# Tuning a minibinder against a polyketide cyclase

The target was a polyketide cyclase from Actinomycetes, possibly just one domain of the full protein.

Target sequence: MSSTSNFAAEHTIAAPLTAIYSTLCDIENTPSWNPAFTSAKATSTPGKFSIQALGLLRGTLELYQQADTVRMTITLPGLREESSWHLSSQGARTRVRHEIFQQGPLVALIGQHEASLVPGKRLSRLEQVVTTGSLA

The binder began as this 81-residue miniprotein: FFDFKSIEDVKDFFRELAENAAEYKRKYGDPERVIILAIGLAKEILKEDFTDEERRELVEAFKEYQRENGFEEYIKYIEEN

This is the structural model for those sequences.
Amino acid sequence: MSSTSNFAAEHTIAAPLTAIYSTLCDIENTPSWNPAFTSAKATSTPGKFSIQALGLLRGTLELYQQADTVRMTITLPGLREESSWHLSSQGARTRVRHEIFQQGPLVALIGQHEASLVPGKRLSRLEQVVTTGSLA
Amino acid sequence: FFDFKSIEDVKDFFRELAENAAEYKRKYGDPERVIILAIGLAKEILKEDFTDEERRELVEAFKEYQRENGFEEYIKYIEEN
């Protein structure tokens, strides 16, 4: 019945802000660490990417870069997602807050409980790729 | 969030779901999770304002496209709901 969800998580990663920022903005490499994406390819429009999500759905991602914030708008059949990554330098470490707002019929299929876990899982995977390159 | 102009558009989307699941199976071997997601999406779409006849036509089209792509064993899940 619910057609929206809004969940967030925060984690301090042992990596410089610039390394985390560049990883987040490298959209074509996102499938290597974020399992929601099966593929991502840049389009001829700067900041716009063609994506396949959840192994099934094709759509688009629009990237918006601001100072210490990376925002994304994802459009899929049955789902619109707006998410953000806020970065705050803590010396050699970076505090990262990830917030995910979703709306559409697909939200009912995902479920509120599963959706509530996603920001933390993405942060954990981001930390892995940034600090170790690939190891779980 | 769905912007279907006709039941023909819905049928085209259902065909795309089945074809994408077949591609997923060719690449990764086990299509079960993506087929279950496709069924769930179809059920959400079928909640839109369709006549009973239109709904039946859409259900049969979904099943046919799944059969064409080798997924007959999953069809029972849509019938259970």

The site on the target was largely hydrophobic. It took in a stretch from Leu54 through Leu57, the charged Arg58 beside it, a loop at Pro77 and Gly78, and a helix bearing Pro105, Leu106 and Leu109. The binder met it with two helices and its N-terminal loop.

A script chose the mutations, and each candidate was built from and compared with the best design so far, the current lead. All structures and binding changes here were predicted, not measured.

## 1. Asn20Trp

The predicted change in binding for Asn20Trp was a decrease. Asn20, on the binder's first helix, had rested against target Leu56 and hydrogen-bonded to both its backbone and Arg58. The mutant could not be placed reliably on the target, perhaps because a bulky indole cannot reproduce a small amide's hydrogen bonds. The starting design remained the lead.

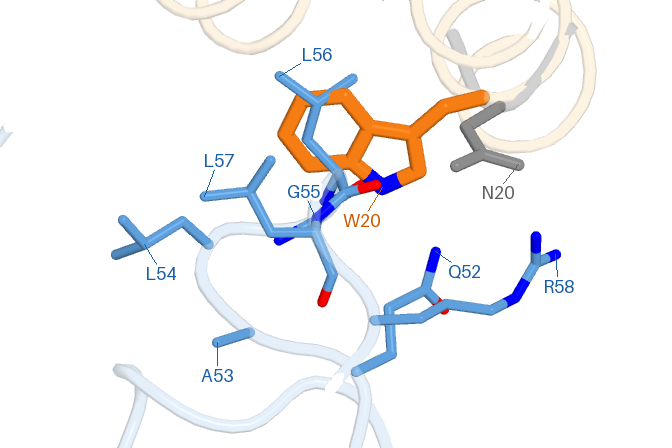
Asn20Trp overlaid on the earlier pose near target Leu56 and Arg58, with the old side chain gray, the new one orange and target residues blue. These views use one predicted model apiece and draw its polar contacts as dashes; the discussion ignores those that don't recur across predictions.

## 2. Glu23Gln and Leu41Glu

The Glu23Gln and Leu41Glu mutant looked like a large step backward in predicted binding and was dropped. Binder Glu23 had formed a salt bridge with target Arg58, while Leu41, on the second helix, had touched target Leu57. No dependable complex emerged. Removing a charge pair or pushing a carboxylate against leucine could each be costly, but this candidate could not separate them.

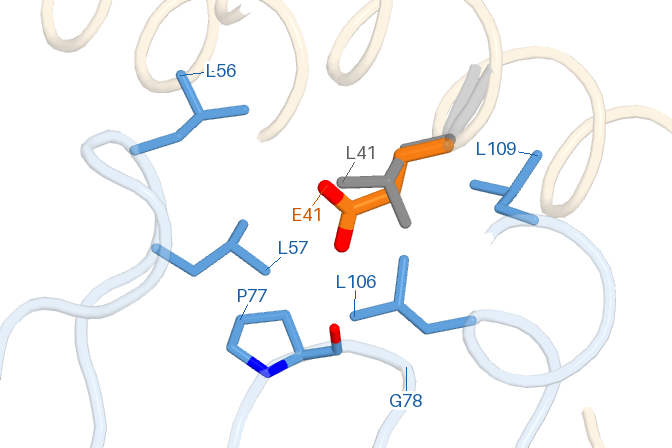
Leu41Glu overlaid on the earlier pose, near target Leu56, Leu57 and Leu106.

## 3. Glu44Asn

Glu44Asn weakened predicted binding and was not kept. From the second helix, Glu44 had lain against target Pro105 and Leu109. Asparagine only grazed Pro105, and binder Tyr28 lost its contact with target Thr38. The shorter side chain probably offered too little nonpolar surface to this patch.

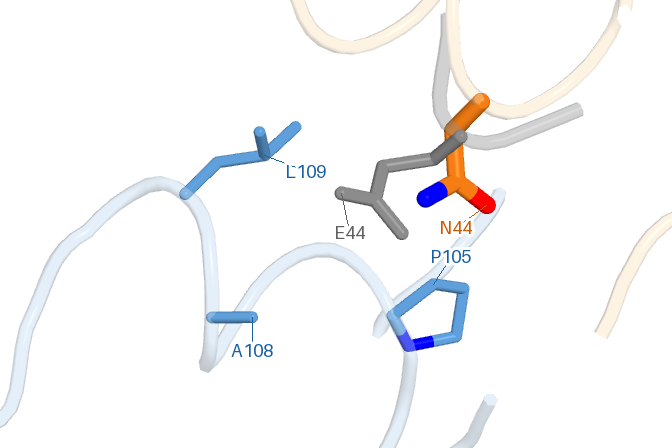
Glu44Asn beside target Pro105, Ala108 and Leu109.

## 4. Gly40Ser

Following Gly40Ser, computed binding was reduced, so the lead stood. Gly40, on the second helix, had only brushed target Leu109, and the serine version had no trustworthy bound arrangement. So faint a contact did not explain the loss.

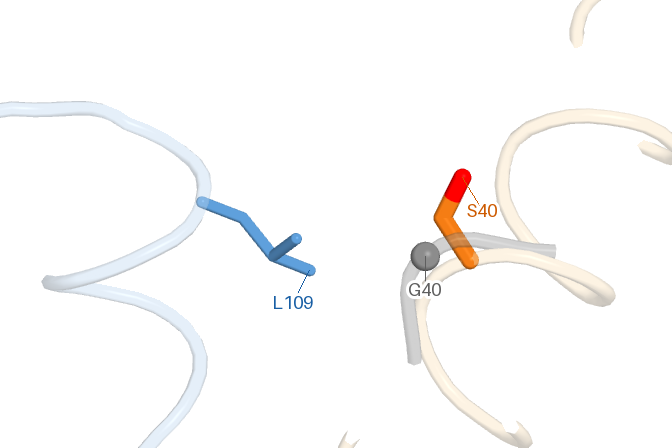
Gly40Ser beside target Leu109.

## 5. Phe2Lys and Glu44Leu

For Phe2Lys with Glu44Leu, the prediction was a large decrease in binding, and both were discarded. Phe2, in the binder's N-terminal loop, had nestled against target Pro77, Gly78 and Pro105, and Glu44 against Pro105 and Leu109. The mutant's placement was uncertain. Trading an aromatic ring for a charge on a nonpolar surface was a plausible cause, though the leucine may also have contributed.

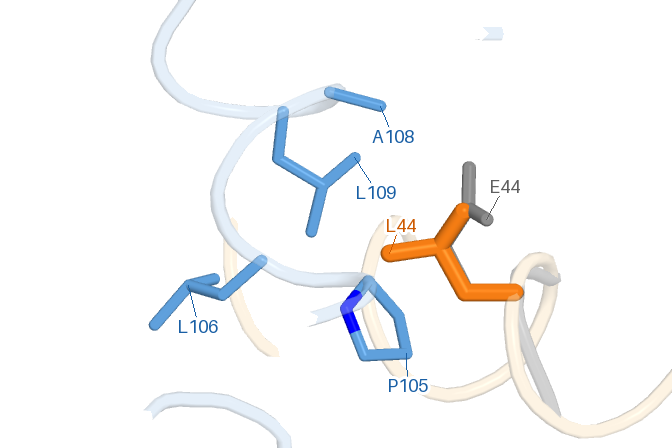
Glu44Leu overlaid on the earlier pose, near target Pro105, Leu106 and Leu109.

## 6. Phe1Ser and Leu41Ile

The Phe1Ser and Leu41Ile mutant looked like an improvement in modelled binding. Phe1 had covered target Gly78 and Gln103 through Pro105, whereas serine made only glancing contacts. Ile41 kept the contact with target Leu57 and added Leu106. Binder Phe2 and Glu44 also reached Leu106, and binder Phe13 reached Leu57.

Better packing among the target's leucines may have outweighed the lost ring, although neither mutation was tested alone. Both entered the current lead.

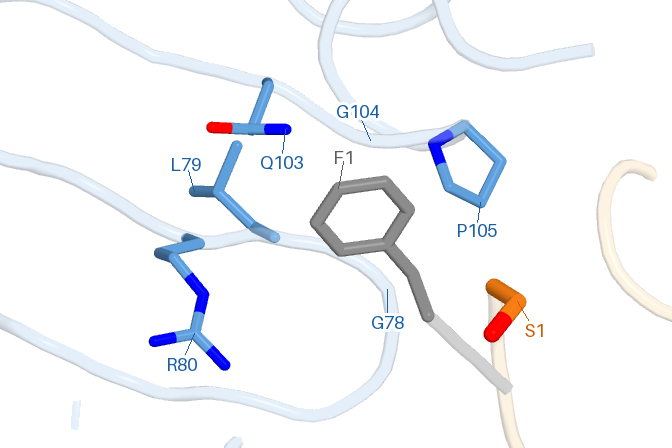
Phe1Ser near target Gly78, Gln103, Gly104 and Pro105.

## 7. Glu44Ile and Glu48Leu

Together, Glu44Ile and Glu48Leu strengthened predicted binding, and both were carried forward. In the lead, Glu44 had leaned on target Leu106, while isoleucine engaged Leu109 as well. Binder position 48, in a loop, made no lasting contact before or after. A hydrocarbon side chain would suit those leucines, but the gain belonged to the pair, which also removed two negative charges.

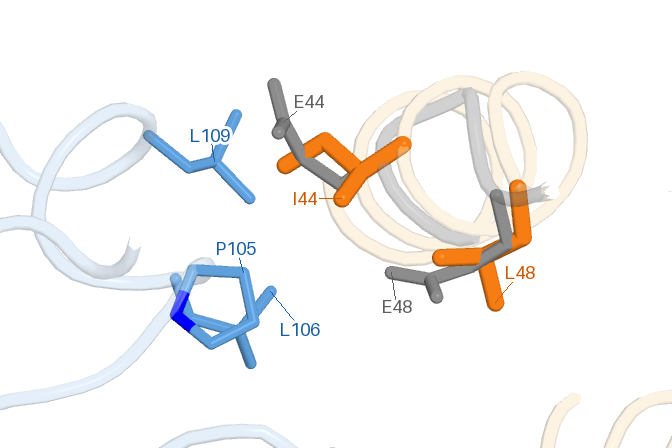
Glu44Ile and Glu48Leu with target Pro105, Leu106 and Leu109.

## 8. Phe50Tyr

After Phe50Tyr, expected binding was essentially unaltered. Neither ring at this loop position made steady contact with the target, so the added hydroxyl presumably had little to act on. The lead kept phenylalanine.

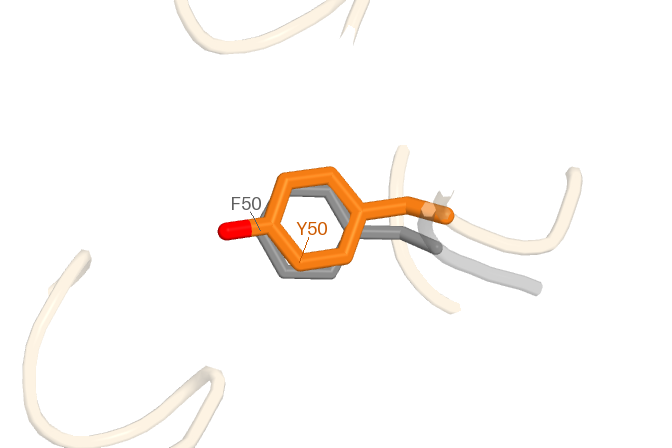
Phe50Tyr, with no target residue near enough to draw.

## 9. Phe13Val and Asn20Ser

The computed result for Phe13Val with Asn20Ser was a steep drop in binding, leaving the lead unchanged. On the first helix, Val13 retained phenylalanine's contact with target Pro77 but lost Leu57. Ser20 still touched target Leu56 and bonded to its backbone, but exchanged the hydrogen bond to Arg58 for one to Gln52.

Binder Phe2 also slid from target Pro77 and Leu106 toward Leu79, Gln103 and Gly104, and binder Tyr24 left target Gly55. Shrinking both side chains may have loosened the fit.

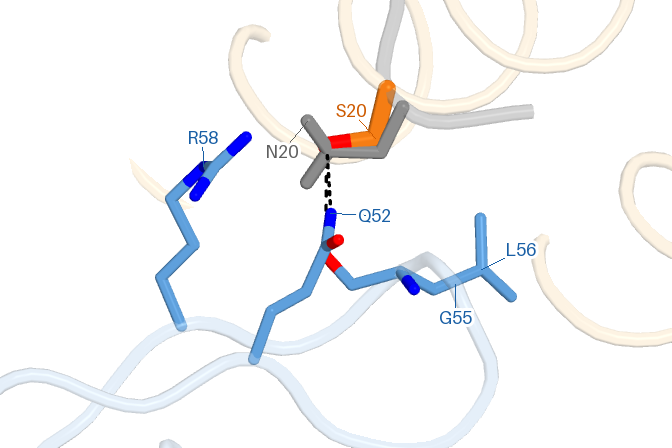
Asn20Ser with target Gln52, Gly55, Leu56 and Arg58.

## 10. Glu16Ala and Ala21Ile

The Glu16Ala and Ala21Ile mutant looked like a step backward in the prediction and was set aside. On the first helix, Ala16 gave up glutamate's light contact with target Arg58, while Ile21 pressed on target Leu56, which alanine had only skimmed. Lost charge attraction or crowding near Leu56 could have been responsible, but the contacts did not settle it.

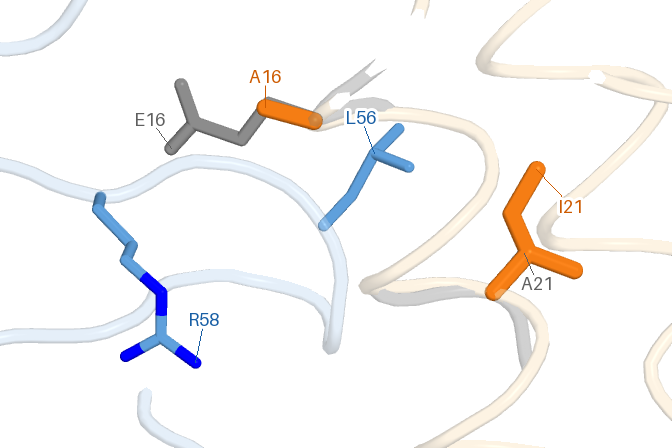
Ala21Ile and Glu16Ala with target Leu56 and Arg58.

## 11. Phe13Tyr and Ala21Pro

Phe13Tyr with Ala21Pro greatly weakened modelled binding, and neither was kept. Binder Phe13 had sat against target Leu57 and Pro77, with Ala21 just reaching Leu56. The mutant gave no convincing complex. Proline tends to disrupt helices, and tyrosine would bring a hydroxyl into a greasy spot, so either could have hurt.

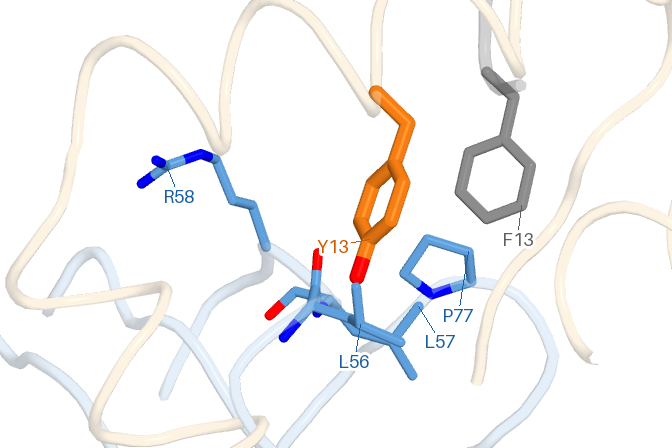
Phe13Tyr overlaid on the earlier pose, near target Leu57 and Pro77.

## 12. Gly40Asn

Following Gly40Asn, predicted binding was greatly enhanced, and this candidate became the current lead. Glycine had brushed target Leu109, yet asparagine had no steady target contact at all. The visible change lay elsewhere: binder Phe2 left target Pro77, Pro105 and Leu106, settled on Leu79 and Arg80, and formed a backbone-to-backbone hydrogen bond with Gly78.

The benefit was therefore probably indirect. The contacts did not reveal how it arose, or why serine had fared poorly here in an earlier design.

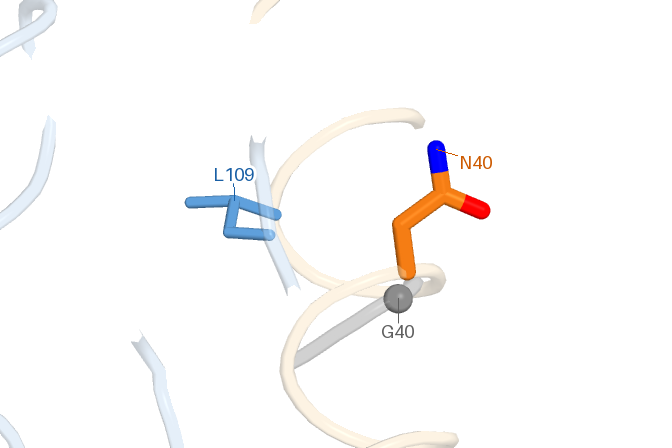
Gly40Asn with target Leu109.

## 13. Leu17Phe and Ala38Phe

For Leu17Phe with Ala38Phe, computed binding fell sharply, so the lead held. From their separate helices, Leu17 had packed against target Leu56 and Ala38 had lightly touched it. The mutant had no reliable placement, possibly because two rings aimed at the same leucine overfilled the space.

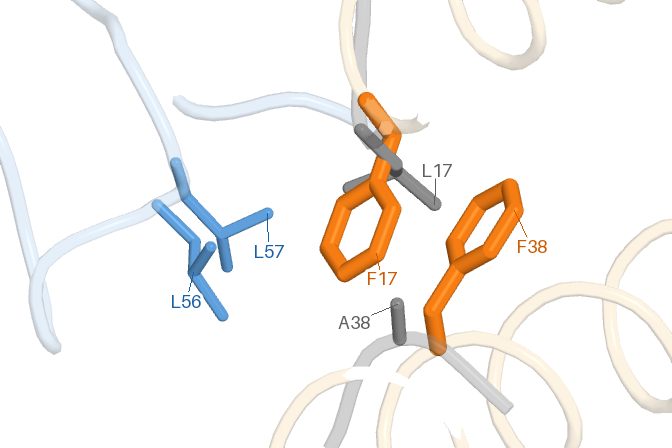
Leu17Phe and Ala38Phe with target Leu56 and Leu57.

## 14. Val34Arg

The Val34Arg mutant looked like a setback for predicted binding and was dropped. Val34, on the second helix, had rested on target Gly55. Arginine instead lay against Leu54 and hydrogen-bonded to its backbone, while binder Asn20 gained a bond to target Arg58. The new bonds may not have repaid the cost of confining a long, charged side chain where compact valine had fitted.

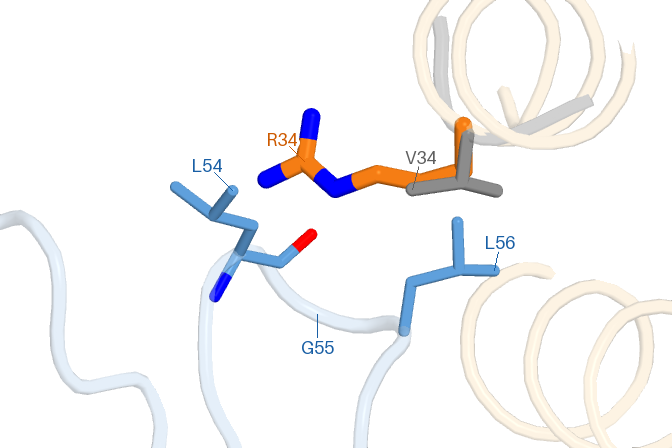
Val34Arg with target Leu54, Gly55 and Leu56.

## 15. Glu23Gln

Glu23Gln left predicted binding about as it was, and the lead kept glutamate. The first-helix salt bridge to target Arg58 became a hydrogen bond, and binder Asn20 also bonded to that arginine. A neutral polar partner seemed sufficient. This pointed to Leu41Glu as the likelier problem in candidate 2, though the surrounding design had since changed.

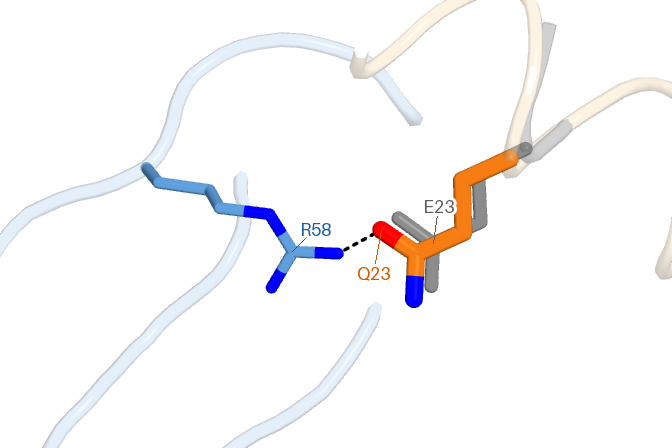
Glu23Gln beside target Arg58.

## 16. Val34His and Ile44Leu

After Val34His and Ile44Leu, modelled binding was much reduced, and both were rejected. His34 kept valine's contact with target Gly55, added Leu56 and bonded to the Leu54 backbone. Ile44 had spanned target Pro105, Leu106, Ala108 and Leu109, but leucine held only Leu109.

Binder Ala38 gained contact with target Leu56, while Phe2 returned to target Pro77 and Pro105, losing Leu79, Arg80 and its Gly78 hydrogen bond. The losses at binder positions 2 and 44 could explain the decline, but neither mutation could be blamed alone.

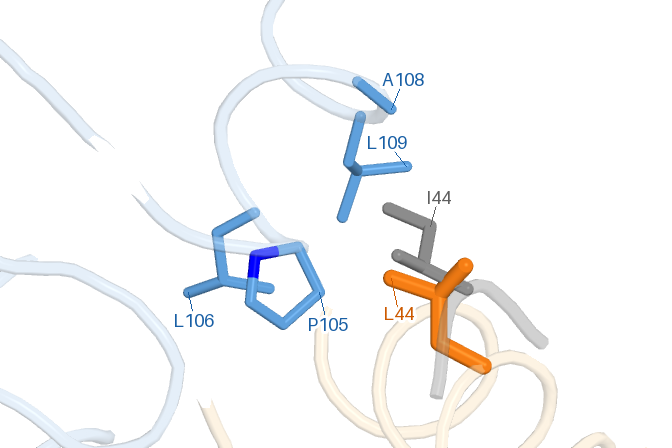
Ile44Leu with target Pro105, Leu106, Ala108 and Leu109.

## The final design

The best design was candidate 12: SFDFKSIEDVKDFFRELAENAAEYKRKYGDPERVIILAINIAKIILKLDFTDEERRELVEAFKEYQRENGFEEYIKYIEEN

It carried Phe1Ser, Gly40Asn, Leu41Ile, Glu44Ile and Glu48Leu. It was predicted to bind far better than the start, and its interface was modelled with confidence.

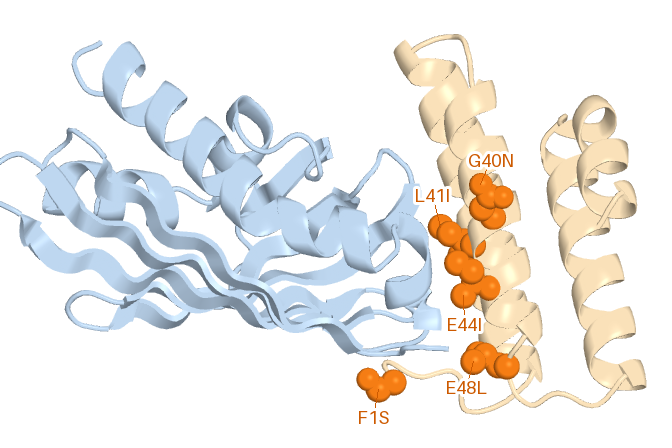
The final complex, with the target pale blue, the binder pale orange and side chains that differ from the start as orange spheres.

## What this target wants

The predictions favored hydrophobic side chains of the right shape over the target's leucines and prolines. Binder Ile41 and Ile44, joined by Ile45 and Leu48, covered the target helix from Pro105 to Leu109. Binder Phe13 bridged target Leu57 and Pro77, Leu17 and Leu37 met Leu56, and Tyr24 and Val34 lay over Gly55. At the binder's N-terminus, Phe2 and Phe4 supplied aromatic packing around the target's Gly78 loop.

Among polar features, they favored Phe2's backbone bond to target Gly78, Asn20's bond to the target Leu56 backbone, and glutamate or glutamine at binder position 23 facing target Arg58. Asparagine was strongly preferred to glycine at binder position 40, despite making no steady contact.

They disfavored tryptophan at binder position 20, arginine at 34, serine at 40 and asparagine at 44. Paired mutations also suggested avoiding charges at 2 and 41, proline in the first helix, added bulk around target Leu56, and leucine in place of Ile44.